The target was a bacterial PIN domain-containing protein.

Target sequence: MGTVVSTEAVLTEATHLLAGVAGGRASCVEFFLAGGAVLVPSSTASLRRARALLEKYADLPMDFADATLVALAEELDTTQVFTTDRTDFSVYRLADRRPFQILPEEL

Starting binder sequence: MSEKEKLFEAAEDLLRAIYELKKQNPENAEKLAKYGLNPIVVEKDEDALLVLYAFYSGFLAANEDLSEEEVEEIIEKVREKILN

Predicted structure:
Amino acid sequence: MGTVVSTEAVLTEATHLLAGVAGGRASCVEFFLAGGAVLVPSSTASLRRARALLEKYADLPMDFADATLVALAEELDTTQVFTTDRTDFSVYRLADRRPFQILPEEL
Amino acid sequence: MSEKEKLFEAAEDLLRAIYELKKQNPENAEKLAKYGLNPIVVEKDEDALLVLYAFYSGFLAANEDLSEEEVEEIIEKVREKILN
């Protein structure tokens, strides 16, 4: 059972950025397989929500991967996210209301 | 090998790749920190969350110019706490 979830859009972005590092793409995929995140496939409903989020946050450079993550958090009704991007996740809201609880705290 | 040991080893390998990325292409390392990974927490499994907490703390540290050796020390302390 996975402790955390993510989307294929996030994995695609991460492996793209690691493509120049020897073994980096494979290490990233292995991290997900070992339990770093359980992939939840997109649906028509989640894509409609991701589109709405991209429109809502058009004044921020929200990428598609972030939109799929916020949509997923809403689907699962959970606010906790591990991220190194406190700036953007401090602005995003779950169900247009609740702030994300960003981990790790206090760095 | 247990599930948490596999996760820890995979997290360590990815963190090493992130440090190599930072050396080779700091711009992509910054993008990865900003746009990549960012998983959503669903269930509290204390052992897995501790490994992930250590990984993301190390990932943050990489962006703050801590040396690879300093991050390895942090990772080793987590290894001892979780795996031994």

All structures and binding effects described here were computed, not measured.

The first design put isoleucine in place of Pro39, glycine in place of Glu43 and asparagine in place of Lys44, and the predicted complex was more stable. On the binder's strand, Ile39 kept proline's contacts with target Val4 and Phe82 and also reached Phe32, perhaps burying more nonpolar surface. In the following loop, Gly43 retained the backbone hydrogen bond to target Thr3, while Asn44 made no lasting contact. All three replacements were carried forward, their separate contributions unknown.

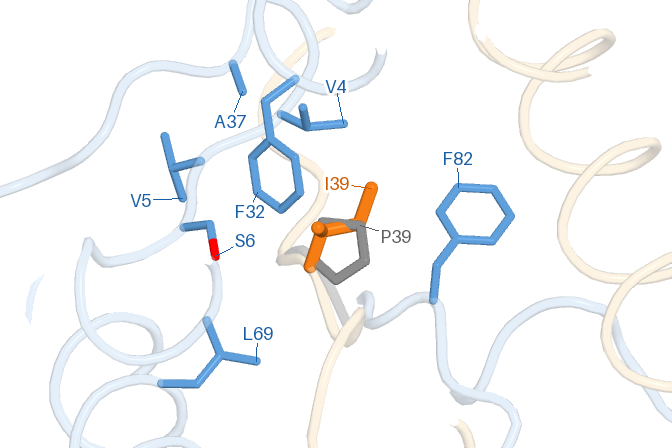
Isoleucine (orange) in place of Pro39 (gray), with target residues including Val4, Phe32 and Phe82 (blue). In every panel, a dashed line is a polar contact in that particular model; the text counts only contacts that most of the models share.

Relative to the best design so far, phenylalanine in place of Tyr35 seemed to leave predicted complex formation unaffected. This second-helix ring lost its contact with target Glu13 and its hydrogen bond to the Pro61 backbone but still lay against Pro61 and Asp63, suggesting that the hydroxyl was dispensable. Tyr35 stayed.

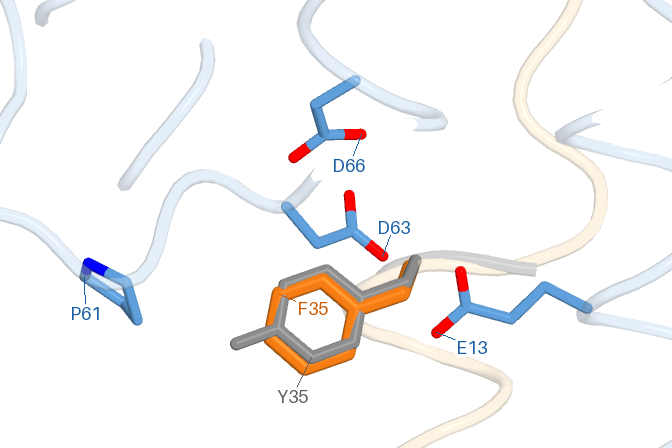
Phenylalanine in place of Tyr35, near target Glu13, Pro61 and Asp63.

Phenylalanine in place of Tyr35, combined with lysine in place of Asn44, left modelled binding where it was. The ring gave up the same contacts as before, and neither residue at loop position 44 engaged the target steadily. Neither replacement was kept.

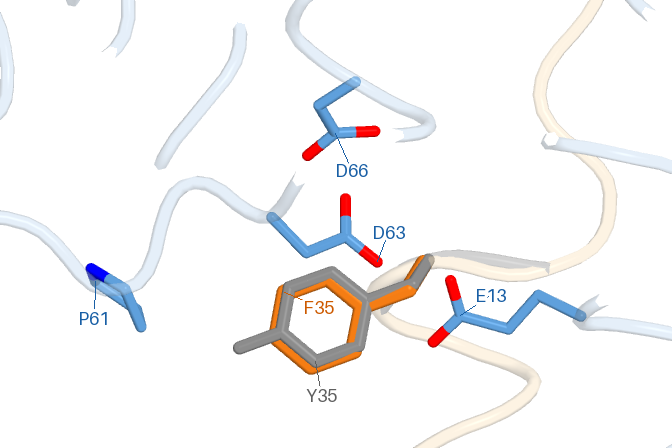
Phenylalanine in place of Tyr35, with target Pro61, Asp63 and Asp66.

Alanine in place of Leu7, valine in place of Ala33 and glutamine in place of Phe55 made the design bind worse in the prediction. Leu7 and Phe55, on the first and third helices, had both covered target Phe31, and their replacements did not. That loss, with binder Lys34 also leaving its salt bridges, may have outweighed Val33's new packing against target Thr84. The design was dropped.

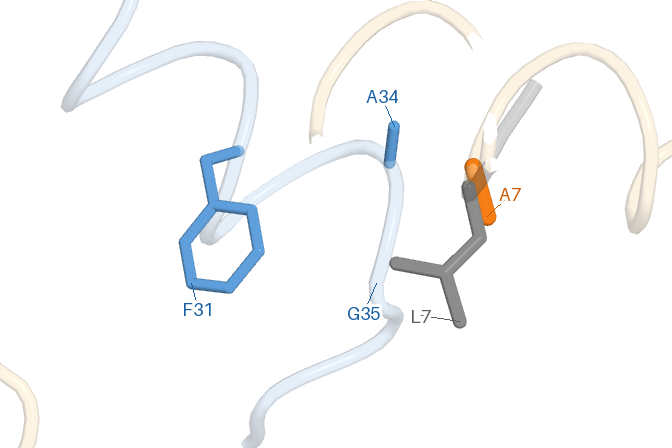
Alanine in place of Leu7, near target Phe31, Ala34 and Gly35.

With tryptophan in place of Tyr56, computed binding was preserved. The larger third-helix ring added target Thr83 and Thr84 to its existing partners, Phe82 and Pro104, while binder Ile39 lost touch with target Phe32. Wider coverage brought no evident advantage, and Tyr56 remained.

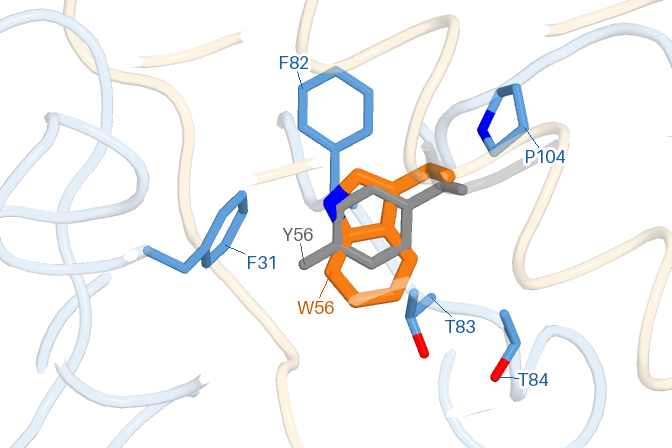
Tryptophan in place of Tyr56, beside target Phe82, Thr83, Thr84 and Pro104.

Given serine in place of Ala11 and phenylalanine in place of Tyr35, the binder was expected to bind no differently. The small serine still fitted against target Phe31, and Phe35 held only Asp63. Binder Lys34 lost its salt bridges to target Asp85 and Asp88, suggesting that they were not essential. The pair was set aside.

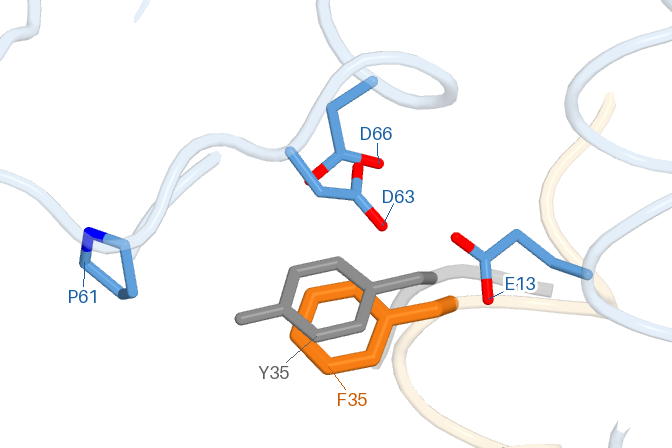
Phenylalanine in place of Tyr35, alongside target Glu13, Pro61 and Asp63.

Once the binder acquired tyrosine in place of Gln24, leucine in place of Lys34 and phenylalanine in place of Tyr53, the predicted complex was far less stable. Tyr24 met target Gly20, but Leu34 could form no salt bridges, and Phe53 lost target Phe82, Leu103 and a hydrogen bond to Glu105 while gaining Leu107. Binder Tyr35 also shed contacts. The losses may have been cumulative, and all three replacements were discarded.

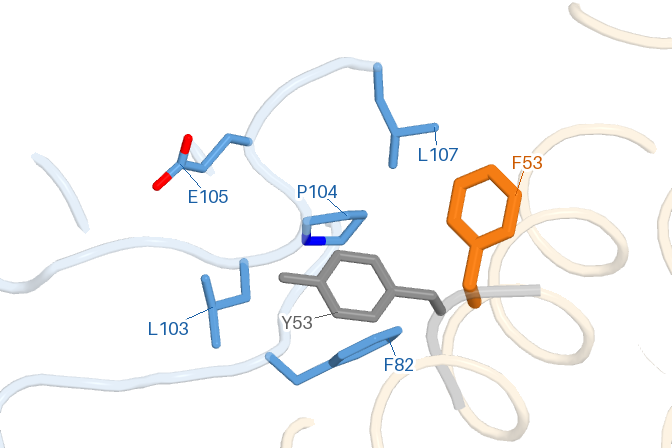
Phenylalanine in place of Tyr53, near target Phe82, Pro104, Glu105 and Leu107.

Against the best design so far, tryptophan in place of Tyr35 and histidine in place of Tyr56 appeared not to affect modelled complex formation. Trp35 kept the hydrogen bond to the target's Pro61 backbone, and His56 still rested on target Phe82 and Pro104. Both sites apparently accepted other rings, but the tyrosines were retained.

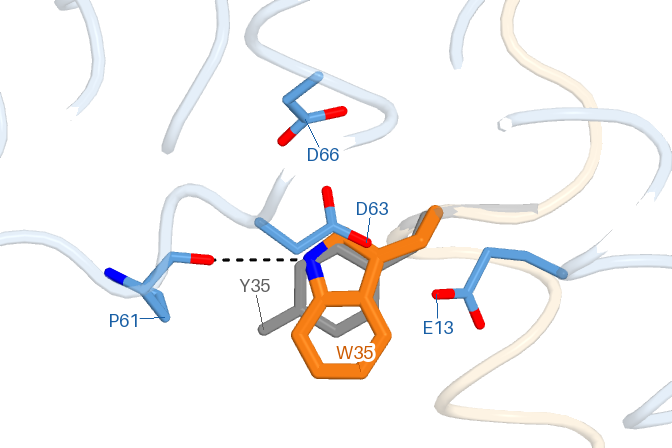
Tryptophan in place of Tyr35, with target Pro61 and Asp63.

Threonine in place of Val42, phenylalanine in place of Tyr53 and serine in place of Leu60 together did not shift predicted binding. In the loop, Thr42 added hydrogen bonds to the backbone of target Gly2 and Thr3. In the third helix, Phe53 kept only target Pro104, and Ser60 merely grazed Thr84. Gains and losses may have cancelled, and none was adopted.

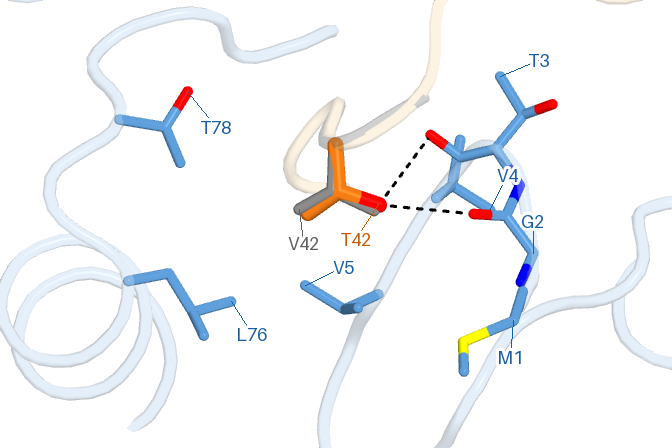
Threonine in place of Val42, beside target Gly2, Thr3 and Val5.

Tyrosine in place of Leu32 and serine in place of Tyr35 made for weaker computed binding. Tyr32 met the same target residues as leucine, Ala14, Leu17 and Leu18, whereas Ser35 no longer reached Pro61 or Asp63. Since other rings had been tolerated at position 35, losing the ring was a plausible but unproven cause. Neither was kept.

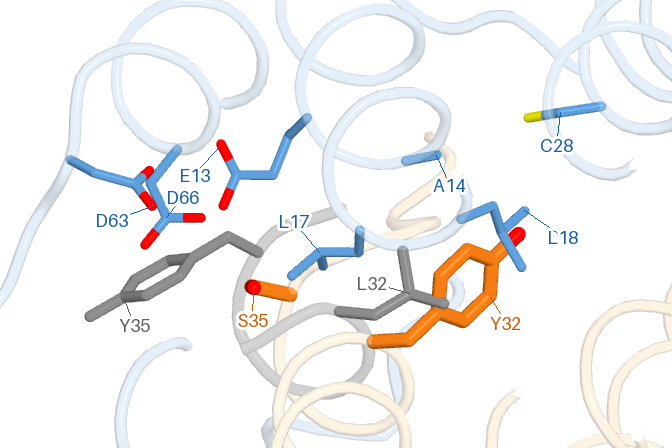
Tyrosine in place of Leu32 and serine in place of Tyr35, near target Glu13, Leu17, Leu18 and Asp63.

With methionine in place of Gly58, predicted binding was improved. Glycine had offered no steady contact from the third helix, whereas methionine reached target Phe31, as binder Ala10 now did too. The flexible nonpolar chain probably buried that ring more fully, and may also have steadied the helix. Met58 joined the best design so far.

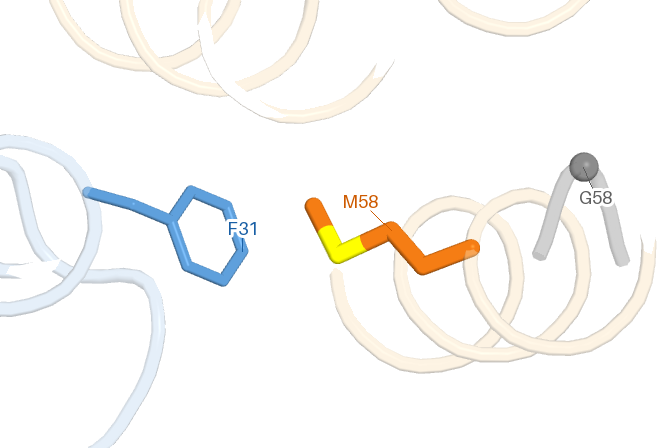
Methionine in place of Gly58, near target Phe31, with the old binder laid onto the new pose.

Given serine in place of Ala10, leucine in place of Val41 and leucine in place of Met58, the binder was expected to bind about as well. Ser10 and Leu58 both maintained contact with target Phe31, and Leu41 stayed paired with the Gln80 backbone despite losing Leu103. The main interactions seemed intact, but the replacements were not adopted.

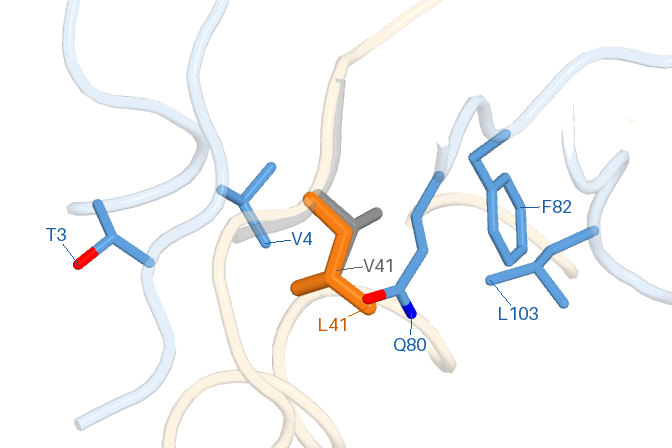
Leucine in place of Val41, with target Gln80, Phe82 and Leu103.

When the binder took phenylalanine in place of Ala11, asparagine in place of Ala17 and aspartate in place of Val41, the modelled complex was less stable. Phe11 still touched target Phe31, and Asn17 gained hydrogen bonds to Gly23 and Ser27. Asp41, however, kept only its backbone pairing with target Gln80. A charge may have been costly where valine had packed against target Gln80 and Leu103. The design was dropped.

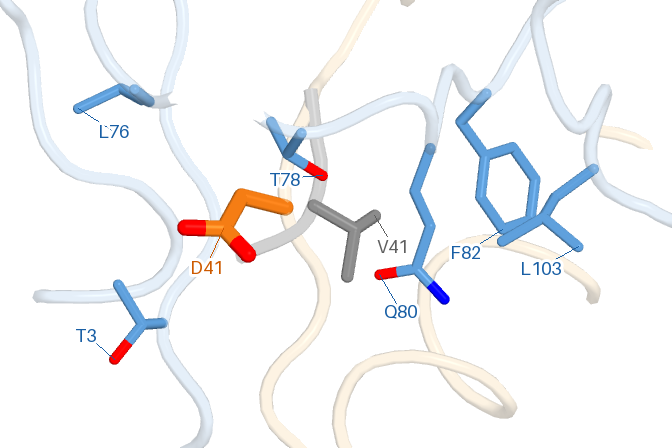
Aspartate in place of Val41, near target Thr78, Gln80 and Leu103.

Relative to the best design so far, threonine in place of Ala17, valine in place of Ile18 and isoleucine in place of Val42 seemed to disfavor predicted complex formation. Thr17 settled against target Val21 and Gly24, Ile42 packed more widely along the target's N-terminus, and Val18 lost only a glancing contact with target Leu18. The contacts did not explain the decline, and none was kept.

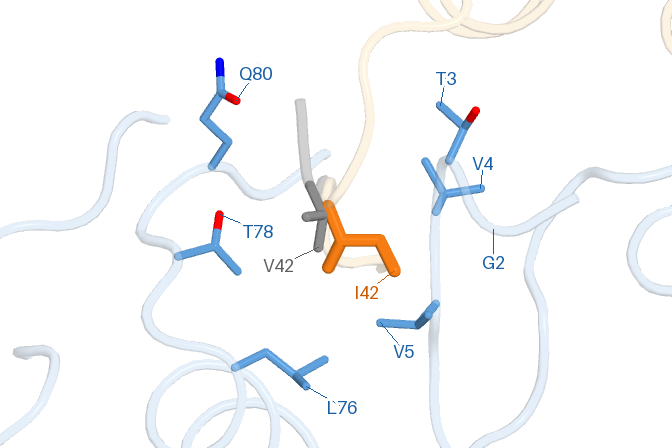
Isoleucine in place of Val42, beside target Gly2, Thr3, Val5 and Leu76.

Lysine in place of Asn44 and leucine in place of Asn63 shifted computed binding favorably. Lys44 only brushed target Gln80 and Leu103, while Leu63, on the third helix, packed against Thr84, which asparagine had scarcely reached. Nonpolar contact with that threonine may have helped, although Leu63 was never tested alone. Both were carried forward.

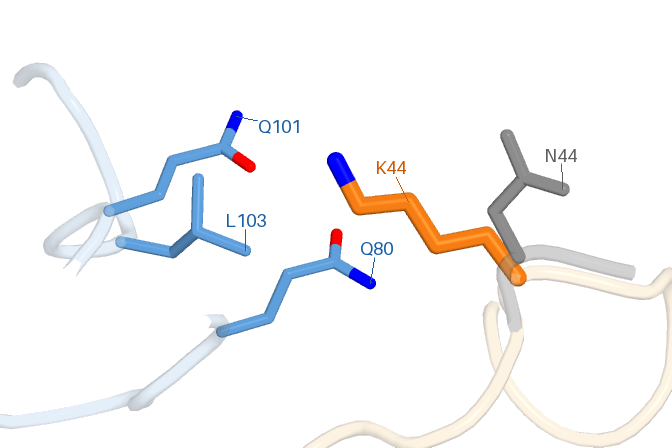
Lysine in place of Asn44, near target Gln80, Gln101 and Leu103.

Leucine in place of Ala33, glycine in place of Tyr35 and isoleucine in place of Phe59 made predicted binding far worse. Binder Phe59 had spanned target Phe82, Thr83, Thr84, Pro104 and Leu107, of which isoleucine held only Thr84. Gly35 lost target Asp63 and may have loosened its own helix. Removing both rings probably outweighed Leu33's added contact with target Thr84, and the design was discarded.

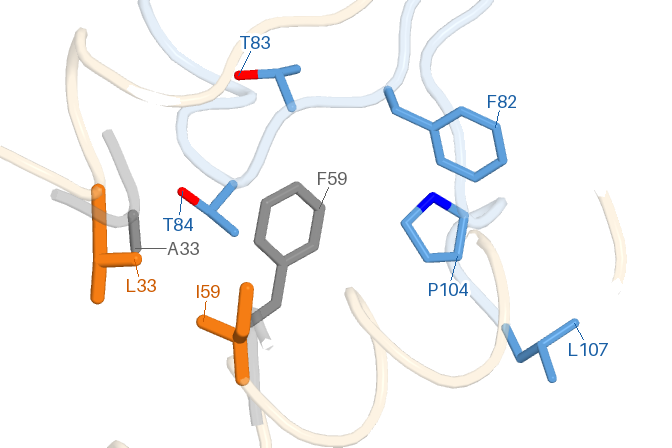
Isoleucine in place of Phe59 and leucine in place of Ala33, with target Phe82, Thr84, Pro104 and Leu107.

With asparagine in place of Lys6 and leucine in place of Ile18, modelled binding was severely impaired. Before and after, these first-helix positions only skimmed target Ala34 and Leu18, respectively, and changes elsewhere were mixed. The contacts left so large an effect unexplained. Both were rejected.

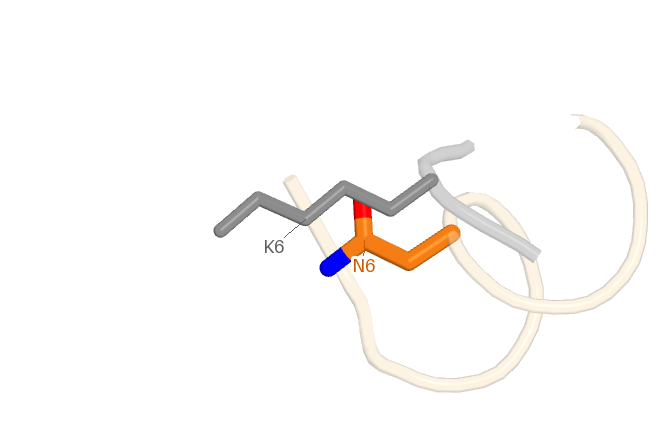
Asparagine in place of Lys6, with the old binder laid onto the new pose and no target residue close enough to draw.

Given valine in place of Leu14 and asparagine in place of Gln24, the binder was expected to bind much worse. The shorter Val14 touched target Ser27 instead of Cys28 and Phe31, and binder Phe59 lost target Pro104 and Leu107. Position 24 remained peripheral. Leucine's reach from the first helix may therefore have mattered, and neither replacement was kept.

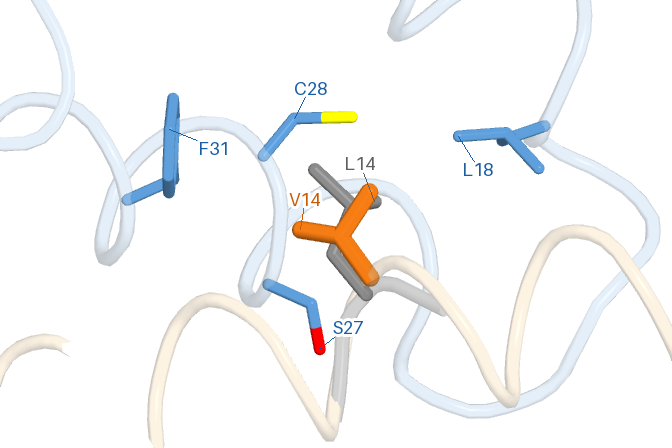
Valine in place of Leu14, near target Ser27, Cys28 and Phe31.

The best design overall carried Ile39, Gly43, Met58 and Leu63, with the original Lys44 restored. It was predicted to bind far better than the starting binder, through a confidently modelled interface.

Final binder sequence: MSEKEKLFEAAEDLLRAIYELKKQNPENAEKLAKYGLNIIVVGKDEDALLVLYAFYSMFLAALEDLSEEEVEEIIEKVREKILN

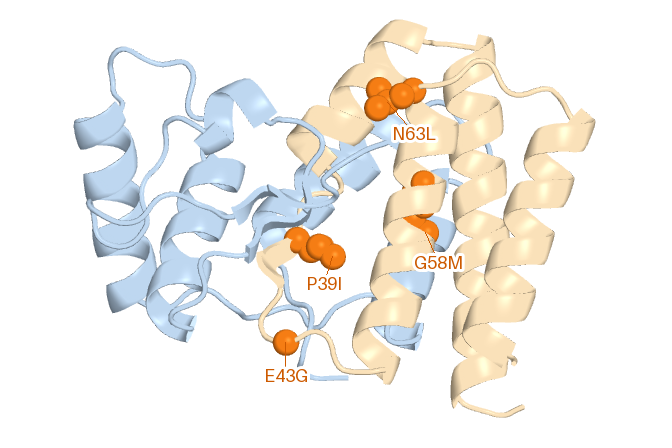
The final complex, with the target pale blue, the binder pale orange and side chains that differ from the start as orange spheres.

The predictions favored a binder whose residues 39 to 43 paired through their backbone with target Thr3, Val5, Gln80 and Phe82, with nonpolar side chains at 39 to 41. They also favored enclosing target Phe31 with hydrophobic residues, notably binder Leu7, Leu14, Phe55 and Met58. The target surface around Phe82, Thr84 and Pro104 was best served by rings at binder positions 56 and 59 and leucine at 63, while position 35 accepted any of the aromatic residues tried against target Asp63.

The changes to avoid, all inferred from combined replacements, were removing the rings at binder positions 35, 55 or 59, shortening Leu7 or Leu14, and placing a negative charge at 41. Both designs that altered binder Ile18 also fared worse, as did the one that replaced Lys34. Added contacts or hydrogen bonds alone did not ensure better predicted binding.